# Mutating a nanobody against PEBP

An arginine on a helix gives this site on the phosphatidylethanolamine-binding protein PEBP a distinctive positive charge. The site also includes strands and loops bearing leucine, methionine and proline.

Target sequence: MASRQVHTAKQPTIALSTANASSTYLFIMMDLDVPAGGARSTLLHAMLQDFKASGSGGVLTSTATGPASYMGPAPPKETPAHPHHYVQVLFEQPAGFAVPATMQSAVRSRLGFNLANFVTAASLGAPVAGNYFTVTG

Starting nanobody: EVQLVESGGGLVQPGGSLRLSCAASGRTSSIYSMGWFRQAPGQEREFVALIRMKDGSTDYSDSAKGRFTISRDNAKNTVYLQMNSLKPEDTGVYFCAALAKIPGWRLYWGQGTQVTVSS

Computed backbone of the complex, before any changes:
């Protein structure tokens, strides 16, 4: 998965060179390192459904703004400096996809999002692509 | 920084009502959302309700929908949880939470207020 605009307030362009024209994809982005009272918590930055191949260069497009709209990286300045790990993951989206009932609260609140639990609850397969980058506030 | 102080917990009979308050202080203009989580003994902290500061939009857990209402008073930097038709299953410590951008995202918790629903 290629993401061209990793540090932008705007949603990045998503491309998958192995994209299948008959498949639909789900994009998830999260910050693993949000300070939470002396610990770290995961903040869900995006969950965007219904990505499909656009027919050129493996670029994927979607008109969906949900179930969790894009929220750009904004890590706090910390002492000592702490790089925040922003993870981007792409899954093949199952037919009839909806946020599982057990995960609706985490997706809506964005707080404490657990990707492994979501994968299990939504019956997702292995990621078809992944990327991460760090931003230090 | 943001500080959160909950109040309004107590003992109530099934079917009763309580109103929880969460007063925010410090850099309150930086708060993106505030909400309530609850924790029963031996269980994980679970989401109850959330309100976004920009547009007042709300979200509720399935267990809270139809019985609980989250609201805010911007003049007092206070968020409320009106809890109606309380059940013994609602028993737990209720924590106020705030997601704030100072600069960058930080999650803040209050100390919690006990709610006990018992005959």
């Amino acid at each position: 998965m290629a993401s061209r605009q990793v540090h932008t307030a705007k949603q990045p362009t998503i491309a998958l060179s192995t994209a299948n024209a008959s498949s639909t994809y789900l994009f998830i982005m999260m910050d693993l390192d949000v300070p939470a009272g002396g610990a770290r918590s995961t903040l869900l930055h995006a969950m965007l459904q219904d990505f499909k191949a656009s027919g050129s260069g493996g670029v994927l497009t979607s008109t969906a703004t949900g179930p969790a709209s894009y929220m750009g990286p904004a890590p706090p300045k910390e002492t000592p400096a702490h790089p925040h790990h922003y993870v981007q993951v792409l899954f093949e989206q199952p037919a009839g996809f909806a946020v599982p009932a057990t995960m609706q609260s985490a997706v809506r609140s964005r707080l404490g999002f657990n990707l492994a639990n979501f994968v299990t609850a939504a019956s997702l397969g292995a990621p078809v692509a992944g990327n991460y980058f760090t931003v230090t506030g | 920084e943001v500080q959160l102080v909950e109040s309004g917990g107590g003992l109530v009979q099934p079917g009763g009502s309580l109103r929880l308050s969460c007063a925010a202080s410090g850099r309150t203009s930086s708060i993106y959302s505030m909400g309530w989580f609850r924790q029963a003994p031996g269980q994980e902290r679970e989401f109850v309700a959330l309100i976004r500061m920009k547009d007042g939009s709300t979200d509720y857990s399935d267990s809270a929908k139809g019985r609980f209402t989250i609201s805010r008073d911007n003049a007092k930097n206070t968020v409320y949880l009106q809890m109606n038709s309380l059940k013994p299953e609602d028993t737990g410590v209720y924590f106020c939470a705030a997601l704030a951008k100072i600069p960058g995202w930080r999650l803040y918790w209050g100390q919690g207020t006990q709610v006990t629903v018992s005959s």

Every gain, loss and lack of effect described here is a computational estimate, and the structures too are computed rather than measured. Numbering runs sequentially along each chain, and residues belong to the nanobody unless assigned to the target. Each mutant is compared with the parent, the best design so far, and only an improvement replaces that parent.

## Y32->N and I102->G

Q: What follows from pairing Y32->N in CDR1 with I102->G in CDR3?

A: The pair is predicted to diminish binding. Y32 rests against target M71 in the parent, while I102 has no stable contact. The mutant cannot be placed reliably, and neither mutation can be blamed separately.

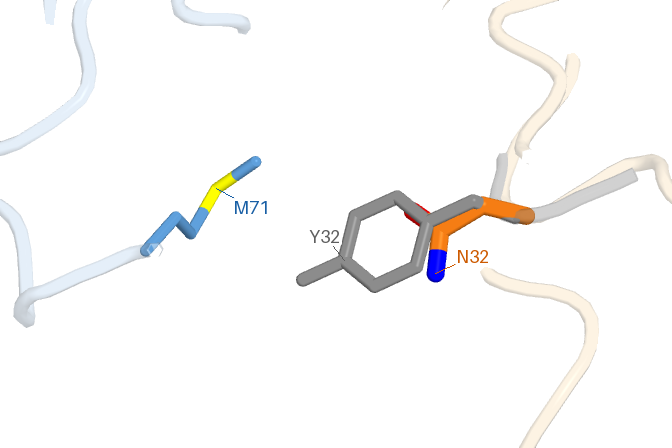
Y32->N beside target M71, with the old side chain gray, the new one orange and target residues blue. These views use one predicted model apiece and draw its polar contacts as dashes; the discussion ignores those that don't recur across predictions.

## R106->K

Q: Does the conservative CDR3 mutation R106->K matter?

A: It is predicted to be tolerated, without gain. Arginine touches target P35 and P76 and hydrogen-bonds to the backbone of target K77. Lysine keeps only the P35 contact, suggesting that the others are dispensable in this parent.

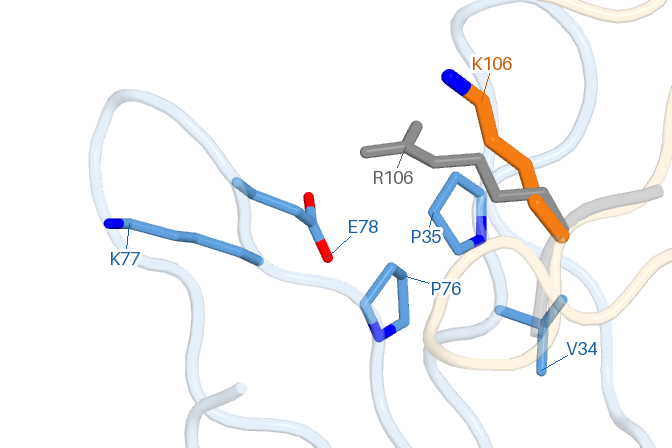
R106->K near target P35, P76 and K77.

## Y32->S

Q: How does shrinking a CDR1 side chain through Y32->S affect the interaction?

A: The modelled interaction is essentially unchanged. Serine gives up the contact with target M71, and K101 leaves target A74, while W109 reaches target A36. The tyrosine ring appears inessential.

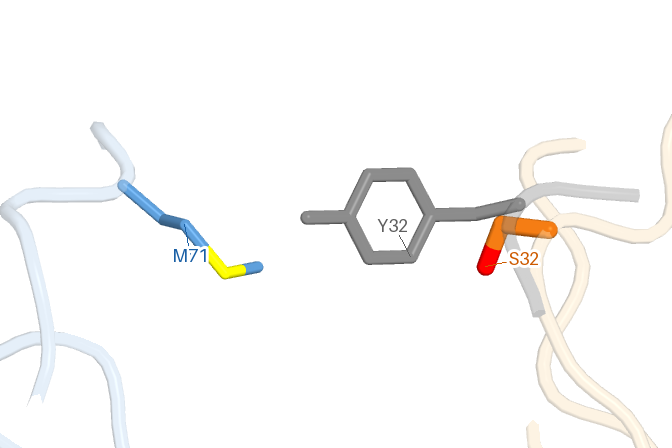
Y32->S beside target M71.

## I102->G and W105->Y

Q: What happens when CDR3 takes both I102->G and W105->Y?

A: The calculation strongly disfavors this mutant. The parent's W105 lies against target L43, M71 and A74 and shares a backbone hydrogen bond with A74. No dependable complex emerges for the mutant, so the cause could be the smaller ring, a looser loop or both.

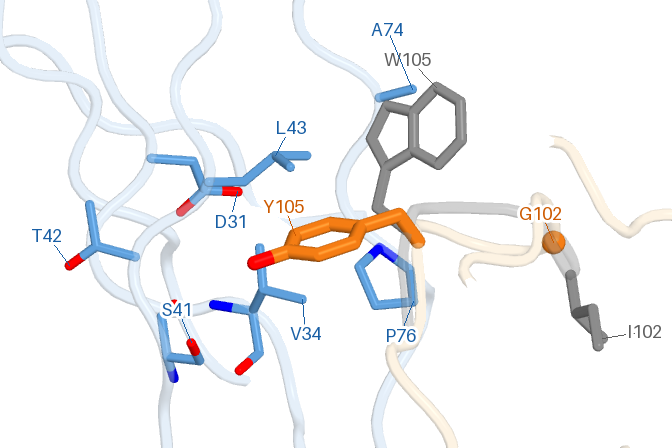
W105->Y and I102->G, laid onto the parent's pose, near target V34, L43, A74 and P76.

## W105->D

Q: What does an acidic side chain in CDR3, W105->D, do?

A: The modelled interaction gets weaker, and the mutant's position is uncertain. A short, charged aspartate is probably a poor substitute for a ring covering the hydrophobic target residues L43 and M71.

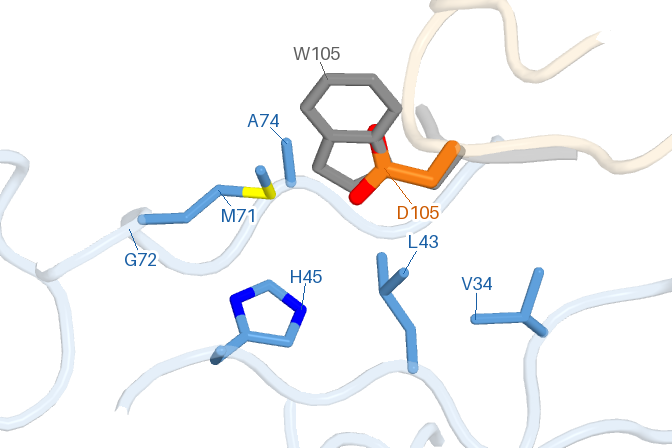
W105->D, laid onto the parent's pose, among target L43, H45, M71 and A74.

## Y32->Q

Q: How does CDR1 respond to Y32->Q?

A: This mutation is predicted to be damaging. Tyrosine touches target M71, whereas the glutamine mutant has no reliable placement. Since serine is tolerated here, losing the ring does not by itself explain the result.

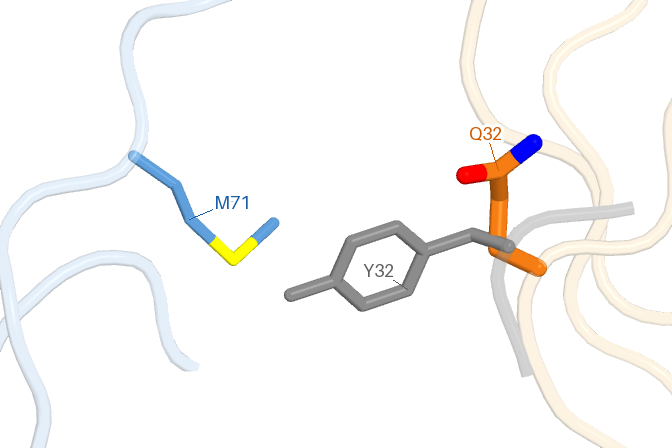
Y32->Q beside target M71.

## R52->F

Q: What comes of exchanging a charge for a ring in CDR2 with R52->F?

A: The calculation is indifferent. A hydrogen bond to the backbone of target R108 gives way to packing against that residue, perhaps an even trade. F47 also loses touch with target S109, and K101 with target A74.

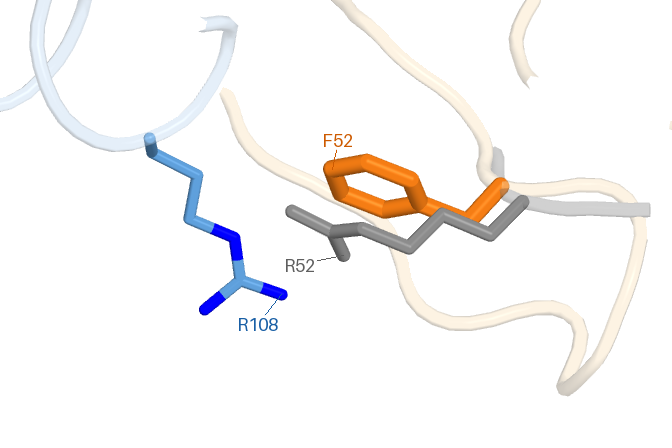
R52->F beside target R108.

## Y32->I and L50->H

Q: How do Y32->I in CDR1 and L50->H in CDR2 fare together?

A: They are predicted to diminish binding sharply. In the parent, Y32 meets target M71 and L50 meets target S109; the mutant yields no trustworthy arrangement. A polar, rigid histidine may fit poorly against the helix, but its effect is not isolated.

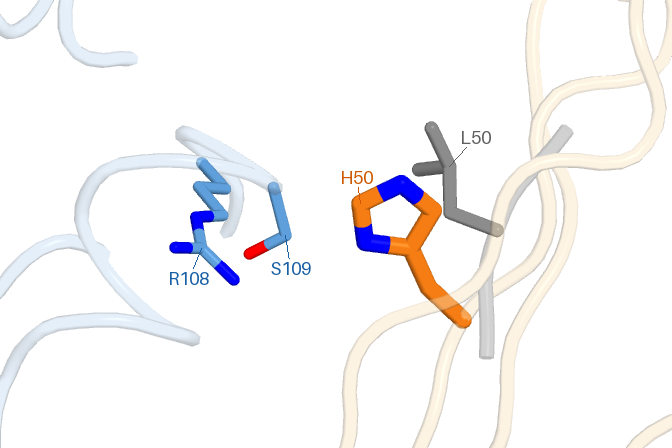
L50->H near target R108 and S109.

## P103->G and W105->Y

Q: What happens when CDR3 takes both P103->G and W105->Y?

A: The pair is predicted to boost binding, and this mutant becomes the parent. Y105 retains tryptophan's contacts, including the backbone hydrogen bond, and adds target H45. G103, like the proline, only grazes the target loop around P75. Elsewhere, Y32, K101 and R106 lose their contacts with target M71, A74 and P35, respectively.

W105->Y is disfavored alongside I102->G, so its context matters. Removing the rigid proline may help the loop seat the new ring, though neither mutation is tested alone.

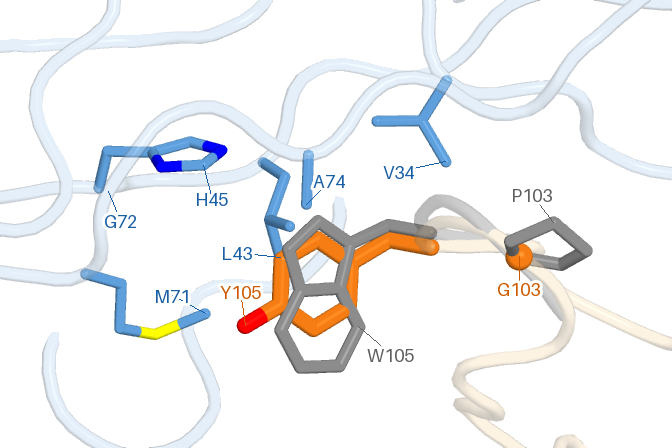
W105->Y and P103->G with target L43, H45, M71 and A74.

## S29->F

Q: What is the effect of adding bulk to CDR1 with S29->F?

A: It is disfavored by the calculation. Neither serine nor phenylalanine holds a contact with the target, so the interface offers no explanation.

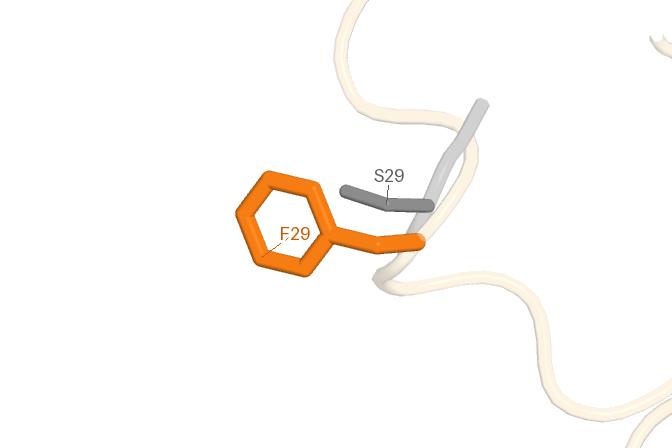
S29->F, with no target residue close enough to draw.

## Y32->D and L107->S

Q: What results from Y32->D in CDR1 plus L107->S in CDR3?

A: The modelled interaction gets much stronger, and both mutations pass into the parent. Position 32 has no lasting contact before or after. L107 touches target A36 and L111 and shares a backbone hydrogen bond with target P35, whereas S107 sits against target L43.

The whole nanobody shifts. E44 gains a hydrogen bond to target N114, A97 meets target L111, and L99 trades target L111 for M71. R52 loses its hydrogen bond to target R108, and D59 its packing there. The smaller serine may permit this repositioning, but the credit belongs to the pair.

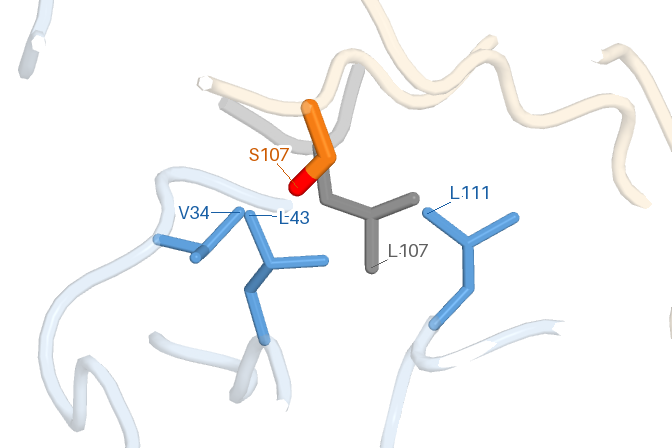
L107->S near target V34, L43 and L111, with the old binder laid onto the new pose.

## G103->T and S107->R

Q: How does CDR3 respond to the larger side chains of G103->T and S107->R?

A: The combination is predicted to be very damaging. G103 has no persistent contact in the parent and S107 touches target L43; the mutant cannot be positioned with confidence. Arginine may crowd a hydrophobic spot, or threonine may restrict the loop.

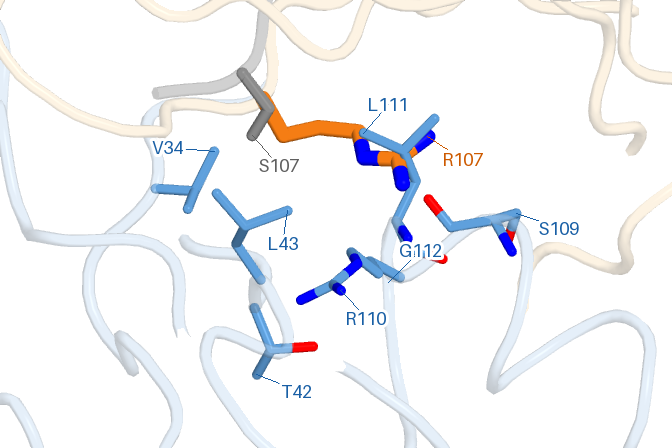
S107->R, laid onto the parent's pose, near target V34, L43, R110 and L111.

## Y105->M and R106->L

Q: What do the adjacent CDR3 mutations Y105->M and R106->L bring?

A: Predicted binding falls steeply. Y105 lies on target M71 and makes backbone hydrogen bonds with target G72 and A74. R106 bonds to the backbone of target A74 and rests against A74 and P76. The mutant has no convincing placement, possibly because the ring, the arginine or both help hold the two loops together.

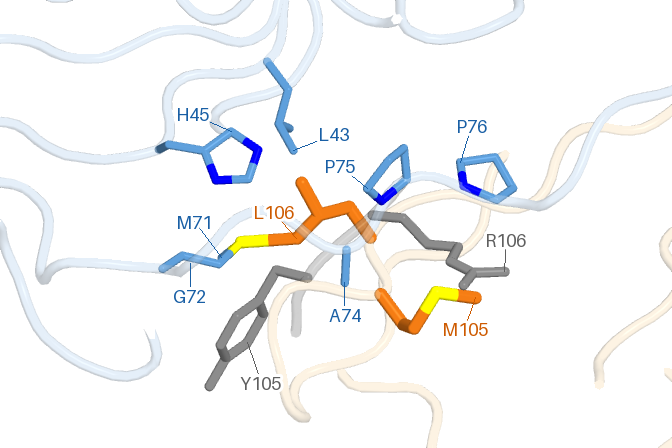
Y105->M and R106->L near target M71, G72, A74 and P76.

## M53->W

Q: Does a large CDR2 ring, M53->W, make a difference?

A: It is predicted to be neutral, and the parent stays. Neither side chain engages the target consistently, and added packing of D59 against target R108 brings no evident benefit.

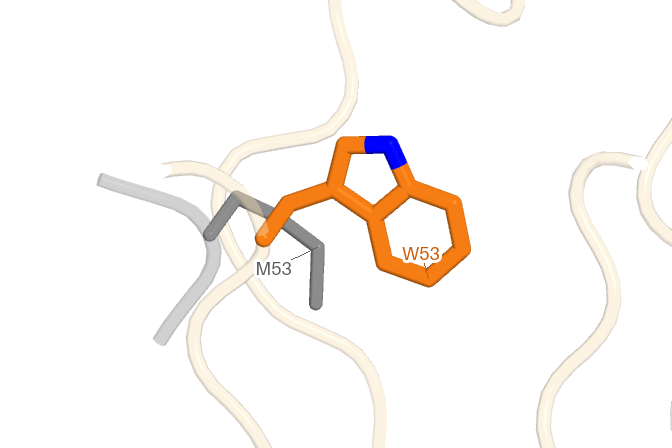
M53->W, with no target residue close enough to draw.

## D59->Q

Q: What happens when D59->Q replaces an acid with an amide in CDR2?

A: The modelled interaction gets far weaker. Aspartate forms a salt bridge with target R108, while glutamine only leans against it. This single mutation suggests that the negative charge matters more than mere contact.

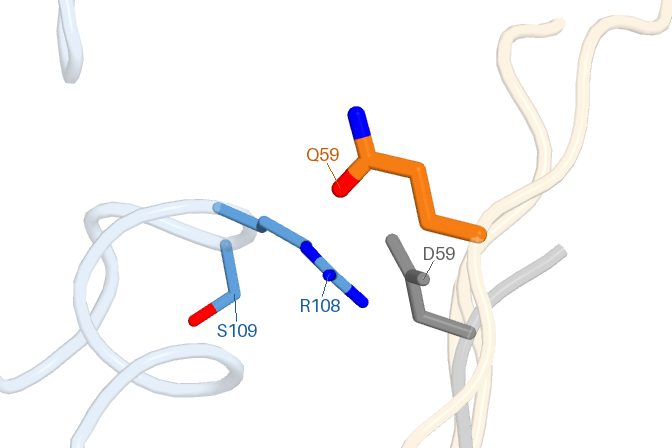
D59->Q near target R108 and S109.

## S29->F on the current parent

Q: How does S29->F fare now that Y32->D and L107->S are present?

A: It is predicted to be advantageous and is carried forward. Position 29 still has no stable target contact. D59 gains packing against target R108, but the neutral M53->W does that too, so the contacts leave the gain unexplained.

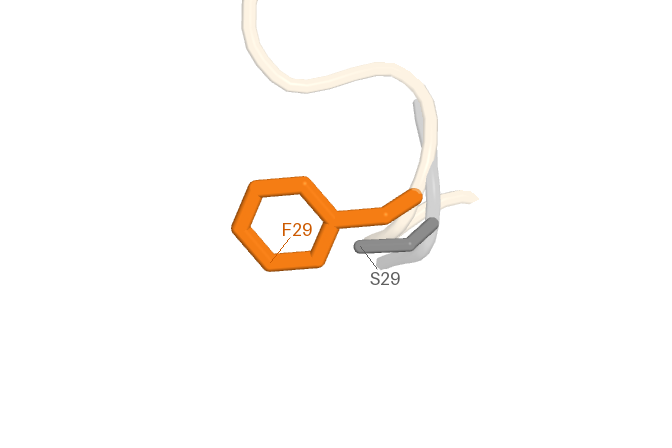
S29->F, again with no target residue within drawing range.

## L50->M and R106->H

Q: What follows from L50->M in CDR2 together with R106->H in CDR3?

A: This mutant is heavily disfavored by the calculation. Methionine preserves leucine's contact with target S109. Histidine touches target V34, P75 and P76 but lacks arginine's hydrogen bond to target A74, and D59 loses its packing against target R108. The missing bond is a plausible cause, although L50->M may contribute.

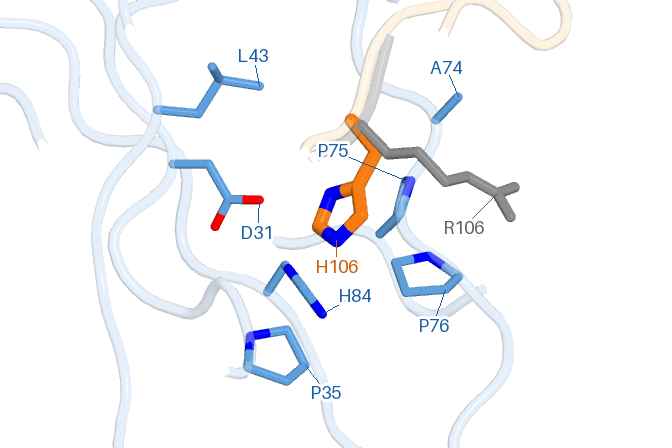
R106->H near target A74, P75 and P76.

## What this target wants from a binder

The best design overall carries S29->F, Y32->D, P103->G, W105->Y and L107->S. It is predicted to bind much more strongly than the start, through a confidently modelled interface.

Final sequence: EVQLVESGGGLVQPGGSLRLSCAASGRTFSIDSMGWFRQAPGQEREFVALIRMKDGSTDYSDSAKGRFTISRDNAKNTVYLQMNSLKPEDTGVYFCAALAKIGGYRSYWGQGTQVTVSS

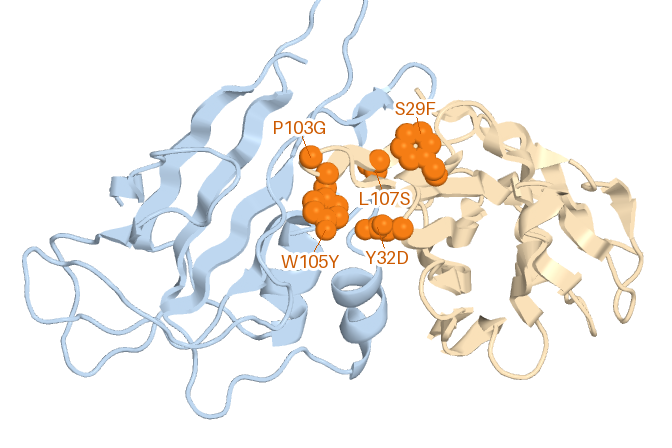
The final complex, with the target pale blue, the binder pale orange and side chains that differ from the start as orange spheres.

The predictions favor an acid at position 59, facing target R108, with F47 and L50 lying along the same helix. In CDR3 they favor an aromatic residue at 105, covering target M71 while its backbone pairs with target G72 and A74. A long, basic side chain appears to suit 106, and small residues suit 103 and 107, although those preferences rest largely on paired mutations.

Hydrophobic packing completes the modelled interface: F37, A97 and W109 gather on target L111, and L99 covers target L43 and M71. Framework E44 adds hydrogen bonds to target N114 and N117.

The calculations argue against neutralizing position 59 or putting an acid at 105, and more tentatively against histidine at 50 or 106 and a bulky charge at 107. Choices at 29 and 32 are poorly explained by contacts and are best judged afresh in each parent.